Researcher: The target is a 4'-phosphopantetheinyl transferase domain-containing protein from Prevotellaceae: MALLKIEKLGSGVLLGLWEIEQEAEDLRPLVPESIWKKVLADCKSESRRKETLAVYALLHAMTGNRGLVISHEPSGRPVVEGWHISVSHTCGYAAVILSERYNVAVDVEYMSGRVDRIAERFIRRDECAPDTIGRLIVWCAKETLYKLYYEDELQYFDMRLVEQPVLETTMTAEGEVRRGVMENVLRKIAVGFCYRVTPAYVLTWAVGR

The starting design is a 74-residue minibinder: MEELKKKYLKFMNEEERKIFDSAMESEGDLLLKLIEAVRNGVNPLDFVSRHADISDDLFKLFRILRRSYDAIRQ

Predicted complex (target, then binder):
Amino acid sequence: MALLKIEKLGSGVLLGLWEIEQEAEDLRPLVPESIWKKVLADCKSESRRKETLAVYALLHAMTGNRGLVISHEPSGRPVVEGWHISVSHTCGYAAVILSERYNVAVDVEYMSGRVDRIAERFIRRDECAPDTIGRLIVWCAKETLYKLYYEDELQYFDMRLVEQPVLETTMTAEGEVRRGVMENVLRKIAVGFCYRVTPAYVLTWAVGR
Amino acid sequence: MEELKKKYLKFMNEEERKIFDSAMESEGDLLLKLIEAVRNGVNPLDFVSRHADISDDLFKLFRILRRSYDAIRQ
């Protein structure tokens, strides 16, 4: 069972994913004391603390630099000196994507049918999401695209799944990367994204220019 | 409630402020739940799926408030 996975995606892009099974106190040794104190001050719930500590542990392991601290722009975009970064966490999973050169975004969503209750809120009439898993991929991809283009303040209908290539909703083989295309309607550009489907989650990421 | 509005006004444009005021008047209780959810880092999909009948305005506020991460966390 892989609790922590760090991948090099090419072109200097790093992707980290952690299934968090530890309590916050168990994660304390993985971060500097200054970060531990900051997280305890900033985060009130155990769940929030675990996820935030895991993000820092991933960041430090991925870069080899325990001095890095995460701050945020008013938009909510995370900022780390020397790195483009995106962070996502869901129900015991934490994901971090890094690049020294390219803007990046990541989103992870745990597997469930909850997306079906709100499909009409984020899937346009001119989009085709084939099933529950397809709808979850679209949700995750739109969250990813939103973060890739924070300045555009994208709403869900400002993003449109391009019909080709068709999304594959079967389980992704280990190491396999699947690709989709989503239009940023405001900029009138097609944006490629990558995704994986596992029994536990959907993971999406994108690399900008 | 006025303290919450004051805290977030500097992160909202005029249109966003109008949406906030309208939601506070018509759906104040749910808006407070939304603000608390964002402050605690609740997964957006989890929140909206539990409140699938929320208005379009309140759904837009979730994304807006999340953008103002540091202001909402306090």

How does it sit?

Modeller: Mainly through its fourth and fifth helices. On helix 4, binder Leu45 rests against target Arg114, Val115, Ile118 and Trp139. Helix 5 runs from target Arg121, past Glu143, to His72 and Asp42. All structures and binding changes here come from computed predictions of each variant's interface, not from measurement.

Researcher: Taking that as the baseline, how does a binder with Asp46 to His and Arg67 to Ile stack up?

Modeller: Far behind, as predicted. Binder Asp46 has a salt bridge to target Arg114 and a hydrogen bond to Tyr110, while binder Arg67 pairs with target Glu153. Giving up both charges may explain the drop, but the variant cannot be placed reliably.

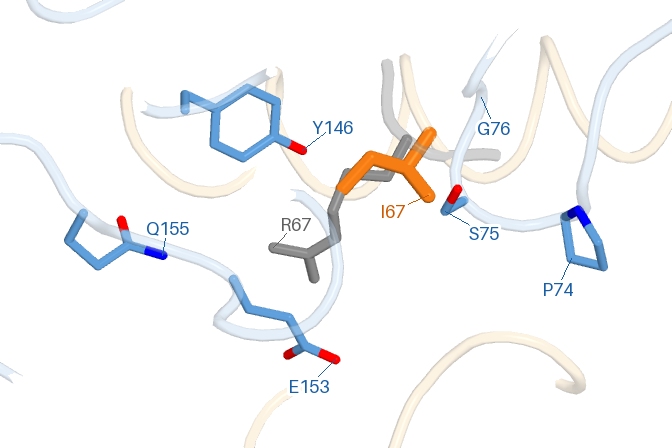
Arg67 to Ile, laid onto the earlier pose near target Tyr146 and Glu153, with the old side chain gray, the new orange and target residues blue. Only one of the repeated predictions is pictured each time, with dashes for its possible hydrogen bonds; a bond that most other predictions lack is treated as absent in the text.

Researcher: Should Lys60 to Arg with Arg66 to Met be avoided?

Modeller: Not necessarily; predicted binding is about level, and the baseline stays. Neither helix 5 position holds the target firmly before or after. Binder Arg63 loses its salt bridge to target Glu143 without evident net cost.

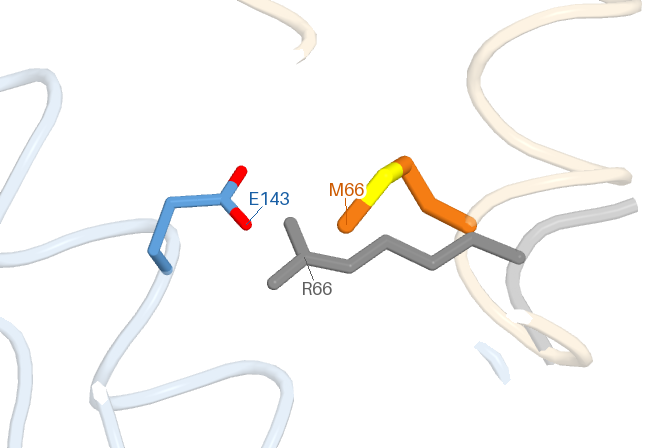
Arg66 to Met, shown with target Glu143.

Researcher: Tell me whether Leu58 to Ala with Arg73 to His gains or loses affinity.

Modeller: It gains predicted affinity and becomes the baseline. On helix 5, His73 still lies against target Asp42 but no longer puts a full positive charge near target Arg48, plausibly easing repulsion. Position 58 has no lasting contact either way, though an indirect contribution is possible.

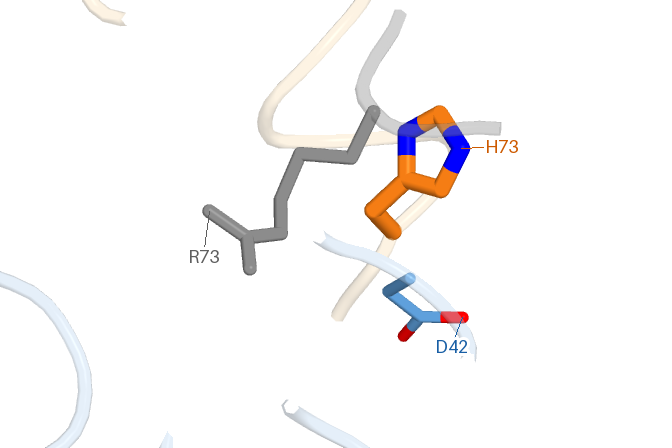
Arg73 to His beside target Asp42, with the old binder laid onto the new pose.

Researcher: After Asn40 to Leu and His73 to Arg, does the binder attach better?

Modeller: No, it is expected to attach less well. Position 40, on helix 3, keeps its backbone hydrogen bond with target Ser45. Arg73 brings positive charge back near target Arg48, supporting the repulsion idea without isolating it.

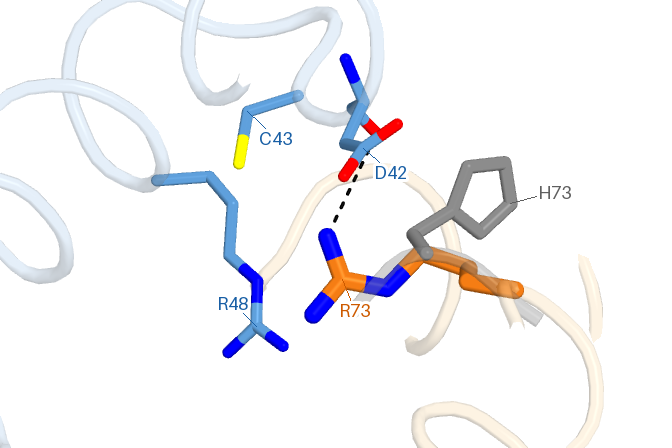
His73 to Arg, with target Asp42, Cys43 and Arg48.

Researcher: How does Tyr69 to Gln with Asp70 to Glu compare with the baseline?

Modeller: Behind it in modelled binding. Tyr69, on helix 5, leans on target Arg48 and hydrogen-bonds to the backbone of target Asp42; glutamine does neither. Glu70 adds a hydrogen bond to target His72, apparently too little to compensate.

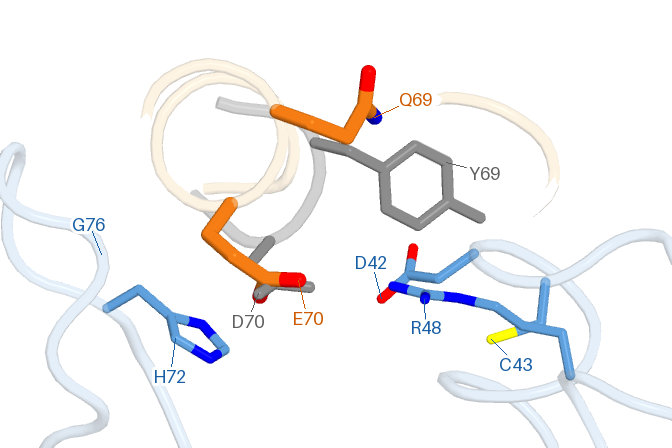
Tyr69 to Gln and Asp70 to Glu, with target Asp42, Arg48 and His72.

Researcher: Is Leu45 to Glu with Arg63 to Thr one to avoid?

Modeller: Yes, predicted binding drops sharply, and no dependable pose emerges. Glutamate would put a charge against target Val115, Ile118 and Trp139, a greasy patch suited to leucine. Threonine is probably too short to replace Arg63's bonds to target Glu143 and Tyr156. Either could be responsible.

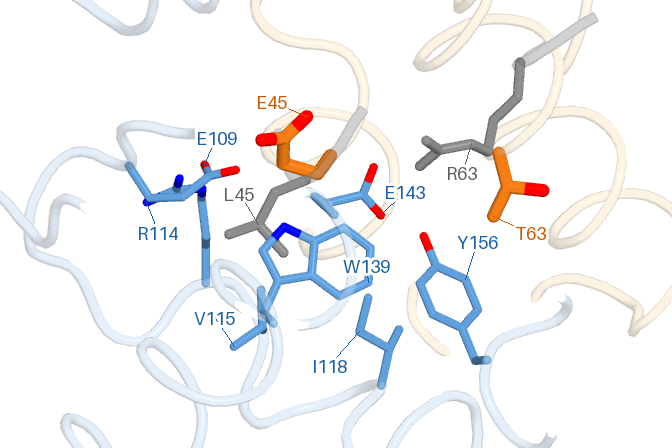
Leu45 to Glu and Arg63 to Thr, with target Ile118, Trp139, Glu143 and Tyr156.

Researcher: Does Asp70 to Lys with Gln74 to Asn gain or lose affinity?

Modeller: It is predicted to gain, and both mutations carry forward. Lys70 stays against target His72, while the terminal Asn74 now hydrogen-bonds to that residue's backbone. Binder Arg67 also meets target Pro74. The binder's tail may simply fit this stretch better.

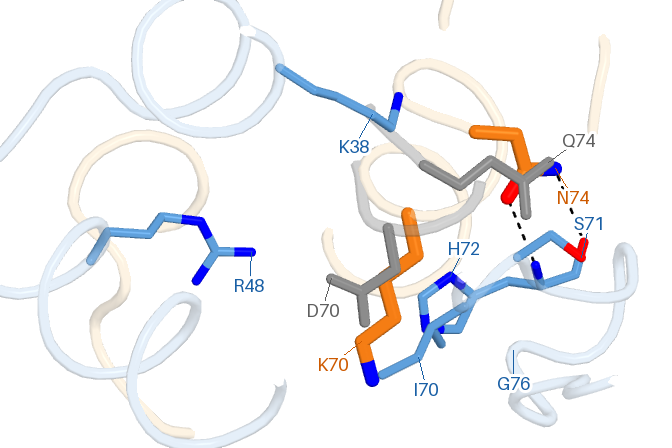
Asp70 to Lys and Gln74 to Asn, with target Ser71, His72 and Gly76.

Researcher: Does the binder hold on better after Asp56 to Ser and Lys60 to Leu?

Modeller: No, its computed binding is much weaker. Asp56, on helix 5, forms a salt bridge with target Arg121, which serine hardly reaches. Position 60 only grazes target Gln155 either way, so the lost charge pair is the likelier cause.

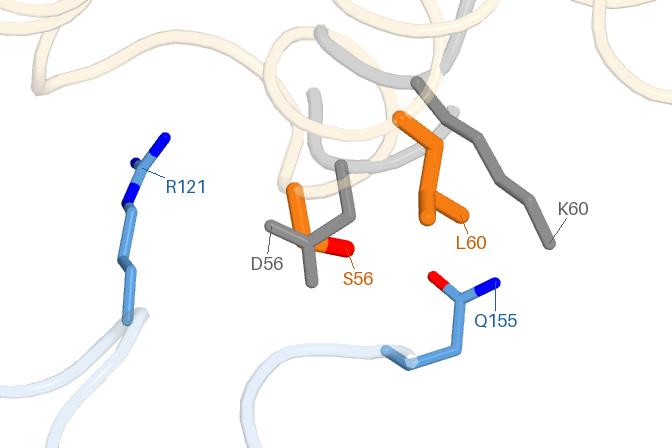
Asp56 to Ser and Lys60 to Leu, with target Arg121 and Gln155.

Researcher: Where does Gly41 to Arg with Leu45 to Arg stand against the baseline?

Modeller: Far behind in the prediction, with no trustworthy placement. Leu45's largely nonpolar patch probably suits a positive charge no better than a negative one. Replacing Gly41, which skims target Arg48 and Glu51, could also strain the binder's loop.

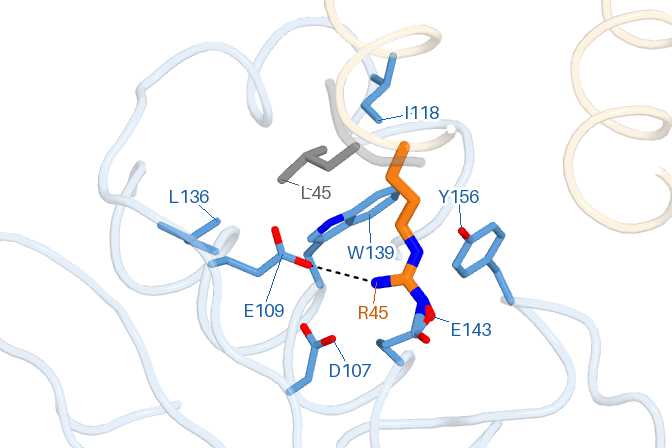
Leu45 to Arg, with target Glu109, Ile118, Leu136 and Trp139.

Researcher: Should I avoid Arg39 to His with Ile54 to Leu?

Modeller: Not necessarily; it is modelled as roughly neutral and isn't kept. Position 39, on helix 3, only brushes target Arg48 in both forms. Loop position 54 bonds to target Arg121 through its backbone, which leucine can do equally well.

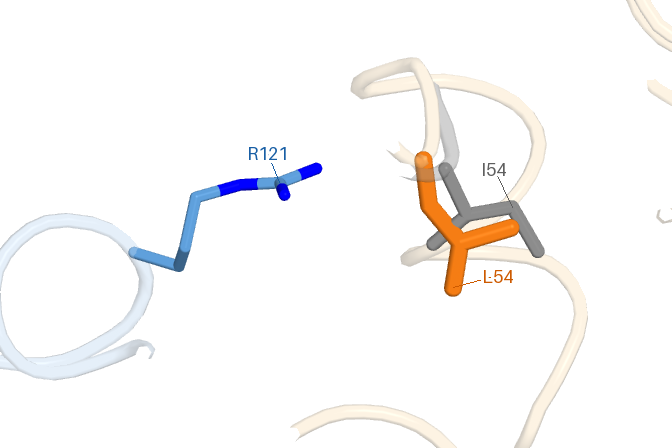
Ile54 to Leu, beside target Arg121.

Researcher: Tell me whether affinity rises or falls with Ser49 to Phe and Lys70 to Tyr.

Modeller: Predicted affinity falls steeply. On helix 4, Ser49 touches target Arg114, whereas Phe49 spreads onto the patch that binder Leu45 uses. Tyr70 leaves target His72 for contacts including Glu143 and Tyr146. The binder shifts, and its Asn43 loses hydrogen bonds to target Thr90 and Glu109. The rings seem to win contacts at the expense of overall fit.

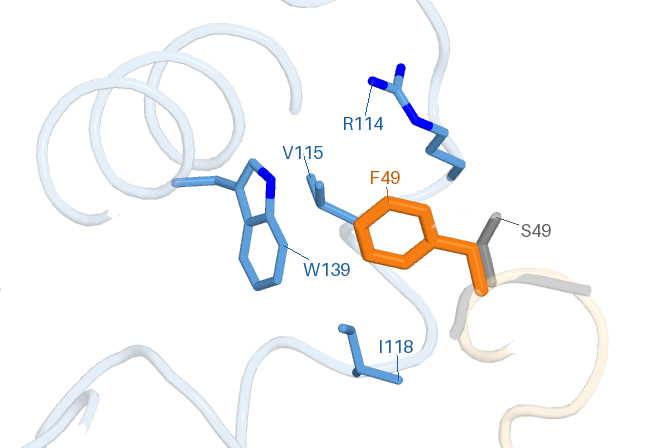
Ser49 to Phe, with target Arg114, Val115, Ile118 and Trp139.

Researcher: Is attachment better after Ser26 to Asn and Tyr69 to Leu?

Modeller: No, it is predicted to be far poorer. Position 26, on helix 2, makes no stable contact in either form. Leu69 loses the hydrogen bond to target Asp42 and scarcely meets target Arg48, suggesting that tyrosine's ring and hydroxyl offer more than hydrophobic bulk.

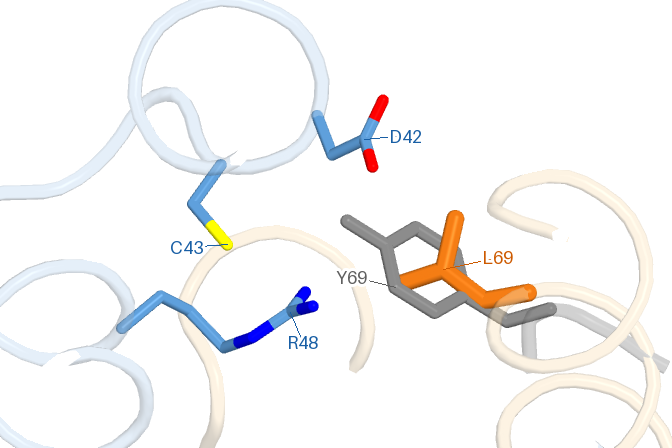
Tyr69 to Leu, with target Asp42, Cys43 and Arg48.

Researcher: How does Arg39 to Asp with Ala71 to Leu stack up?

Modeller: Ahead on predicted binding, making it the new baseline. Where Ala71 had no firm contact, leucine reaches from helix 5 to target His72 and Pro74. Asp39 still only brushes target Arg48, though its negative charge may suit that neighbour. Both could contribute.

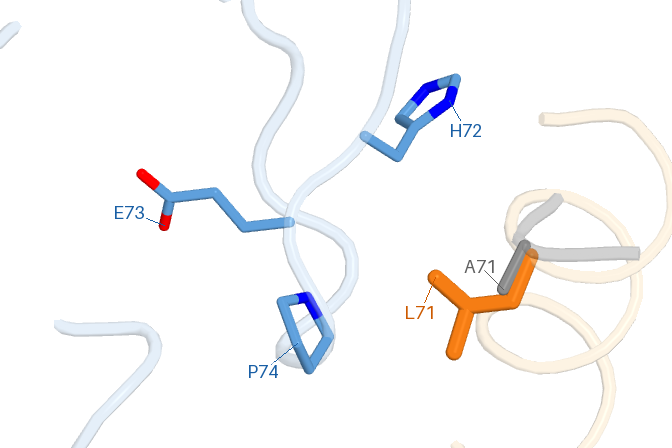
Ala71 to Leu, with target His72, Glu73 and Pro74.

Researcher: Should Arg63 to Gln with Tyr69 to Ser be avoided?

Modeller: Yes, modelled binding drops. Gln63 hydrogen-bonds to target Glu143 and Tyr156 but cannot form arginine's salt bridge. Ser69 gives up tyrosine's packing and hydrogen bond with target Arg48, probably because it is too small.

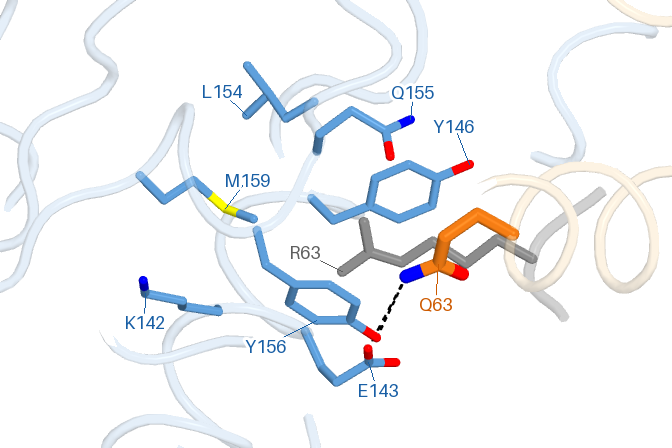
Arg63 to Gln, with target Glu143, Tyr146 and Tyr156.

Researcher: Does Phe59 to Tyr with Arg63 to Ile gain or lose affinity?

Modeller: It loses heavily in the prediction. On helix 5, Tyr59 keeps phenylalanine's contact with target Arg121 but not Tyr156. Ile63 retains only target Tyr156, losing Glu143, Tyr146 and Leu154. The pose moves and binder Tyr69 leaves target Arg48, so the disruption appears to spread along the helix.

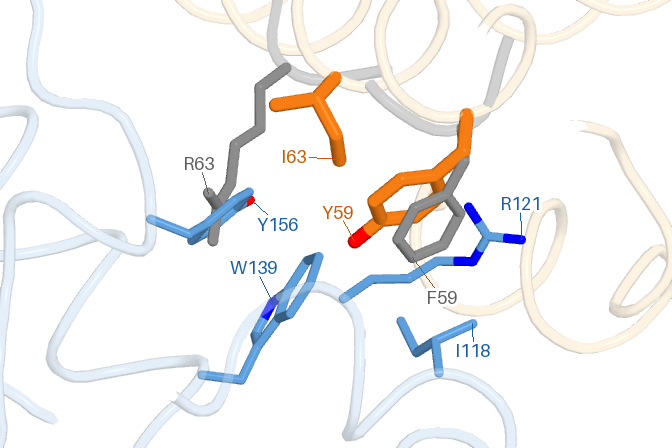
Phe59 to Tyr and Arg63 to Ile near target Arg121 and Tyr156, with the old binder laid onto the new pose.

Researcher: With Lys70 to Leu and His73 to Gln, does the binder attach better?

Modeller: No, it is expected to attach far less well. Leu70 loses lysine's close fit against target His72 and Gly76. Position 73 moves from target Lys38 and Asp42 to Arg48, Thr52 and His89 as the binder shifts. The replaced pair may help seat this end of the helix.

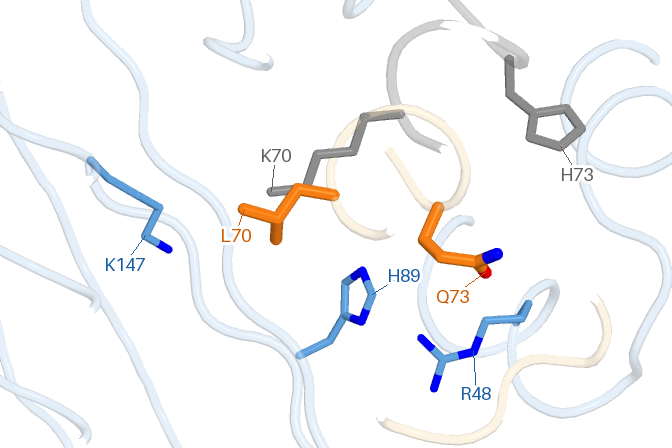
Lys70 to Leu and His73 to Gln near target Arg48, His89 and Lys147, with the old binder laid onto the new pose.

Researcher: How does Tyr69 to Val with Asn74 to His fare against the baseline?

Modeller: Far behind in computed binding. Val69 hardly reaches target Arg48, and His74 makes only glancing contacts, without asparagine's hydrogen bond to the backbone of target His72. Both losses plausibly matter.

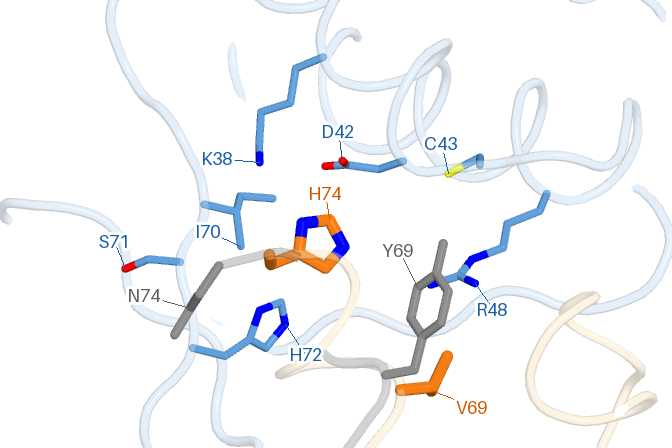
Tyr69 to Val and Asn74 to His, with target Asp42, Arg48 and His72.

Researcher: Which design is best overall?

Modeller: The one carrying Arg39 to Asp, Leu58 to Ala, Asp70 to Lys, Ala71 to Leu, Arg73 to His and Gln74 to Asn. Its interface is confidently modelled, and its predicted binding is far better than the start's: MEELKKKYLKFMNEEERKIFDSAMESEGDLLLKLIEAVDNGVNPLDFVSRHADISDDAFKLFRILRRSYKLIHN

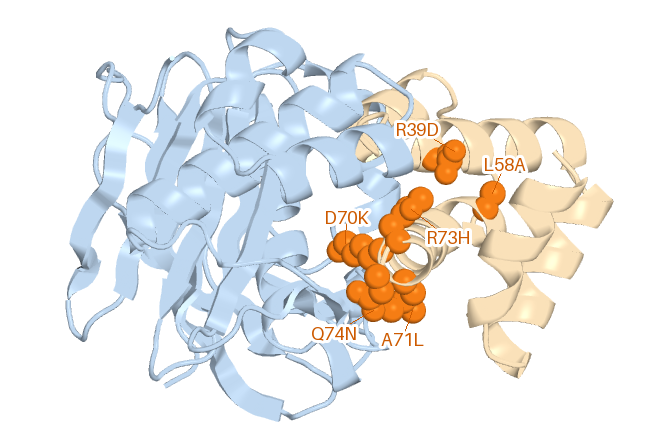
The final complex, with the target pale blue, the binder pale orange and side chains that differ from the start as orange spheres.

Researcher: What does this target want from a binder?

Modeller: The mutations come in pairs, so individual roles are inferences. Around helix 4, the predictions favor nonpolar Leu45 against target Val115, Ile118 and Trp139, a small residue at binder position 49, and polar anchors from binder Asn43 and Asp46.

Along helix 5, they favor acidic Asp56 facing target Arg121, aromatic Phe59 against target Arg121 and Tyr156, long, positive Arg63 reaching target Glu143, and Tyr69 on target Arg48. At the tail, they favor Lys70, Leu71 and Asn74 around target His72, with binder His73 beside target Asp42.

They argue against a charge at binder position 45, bulky rings at 49 and 70, arginine at 73, and replacing Asp56, Arg63 or Tyr69 with smaller side chains. The favored designs keep those anchors and refine the edge of the interface without shifting the pose.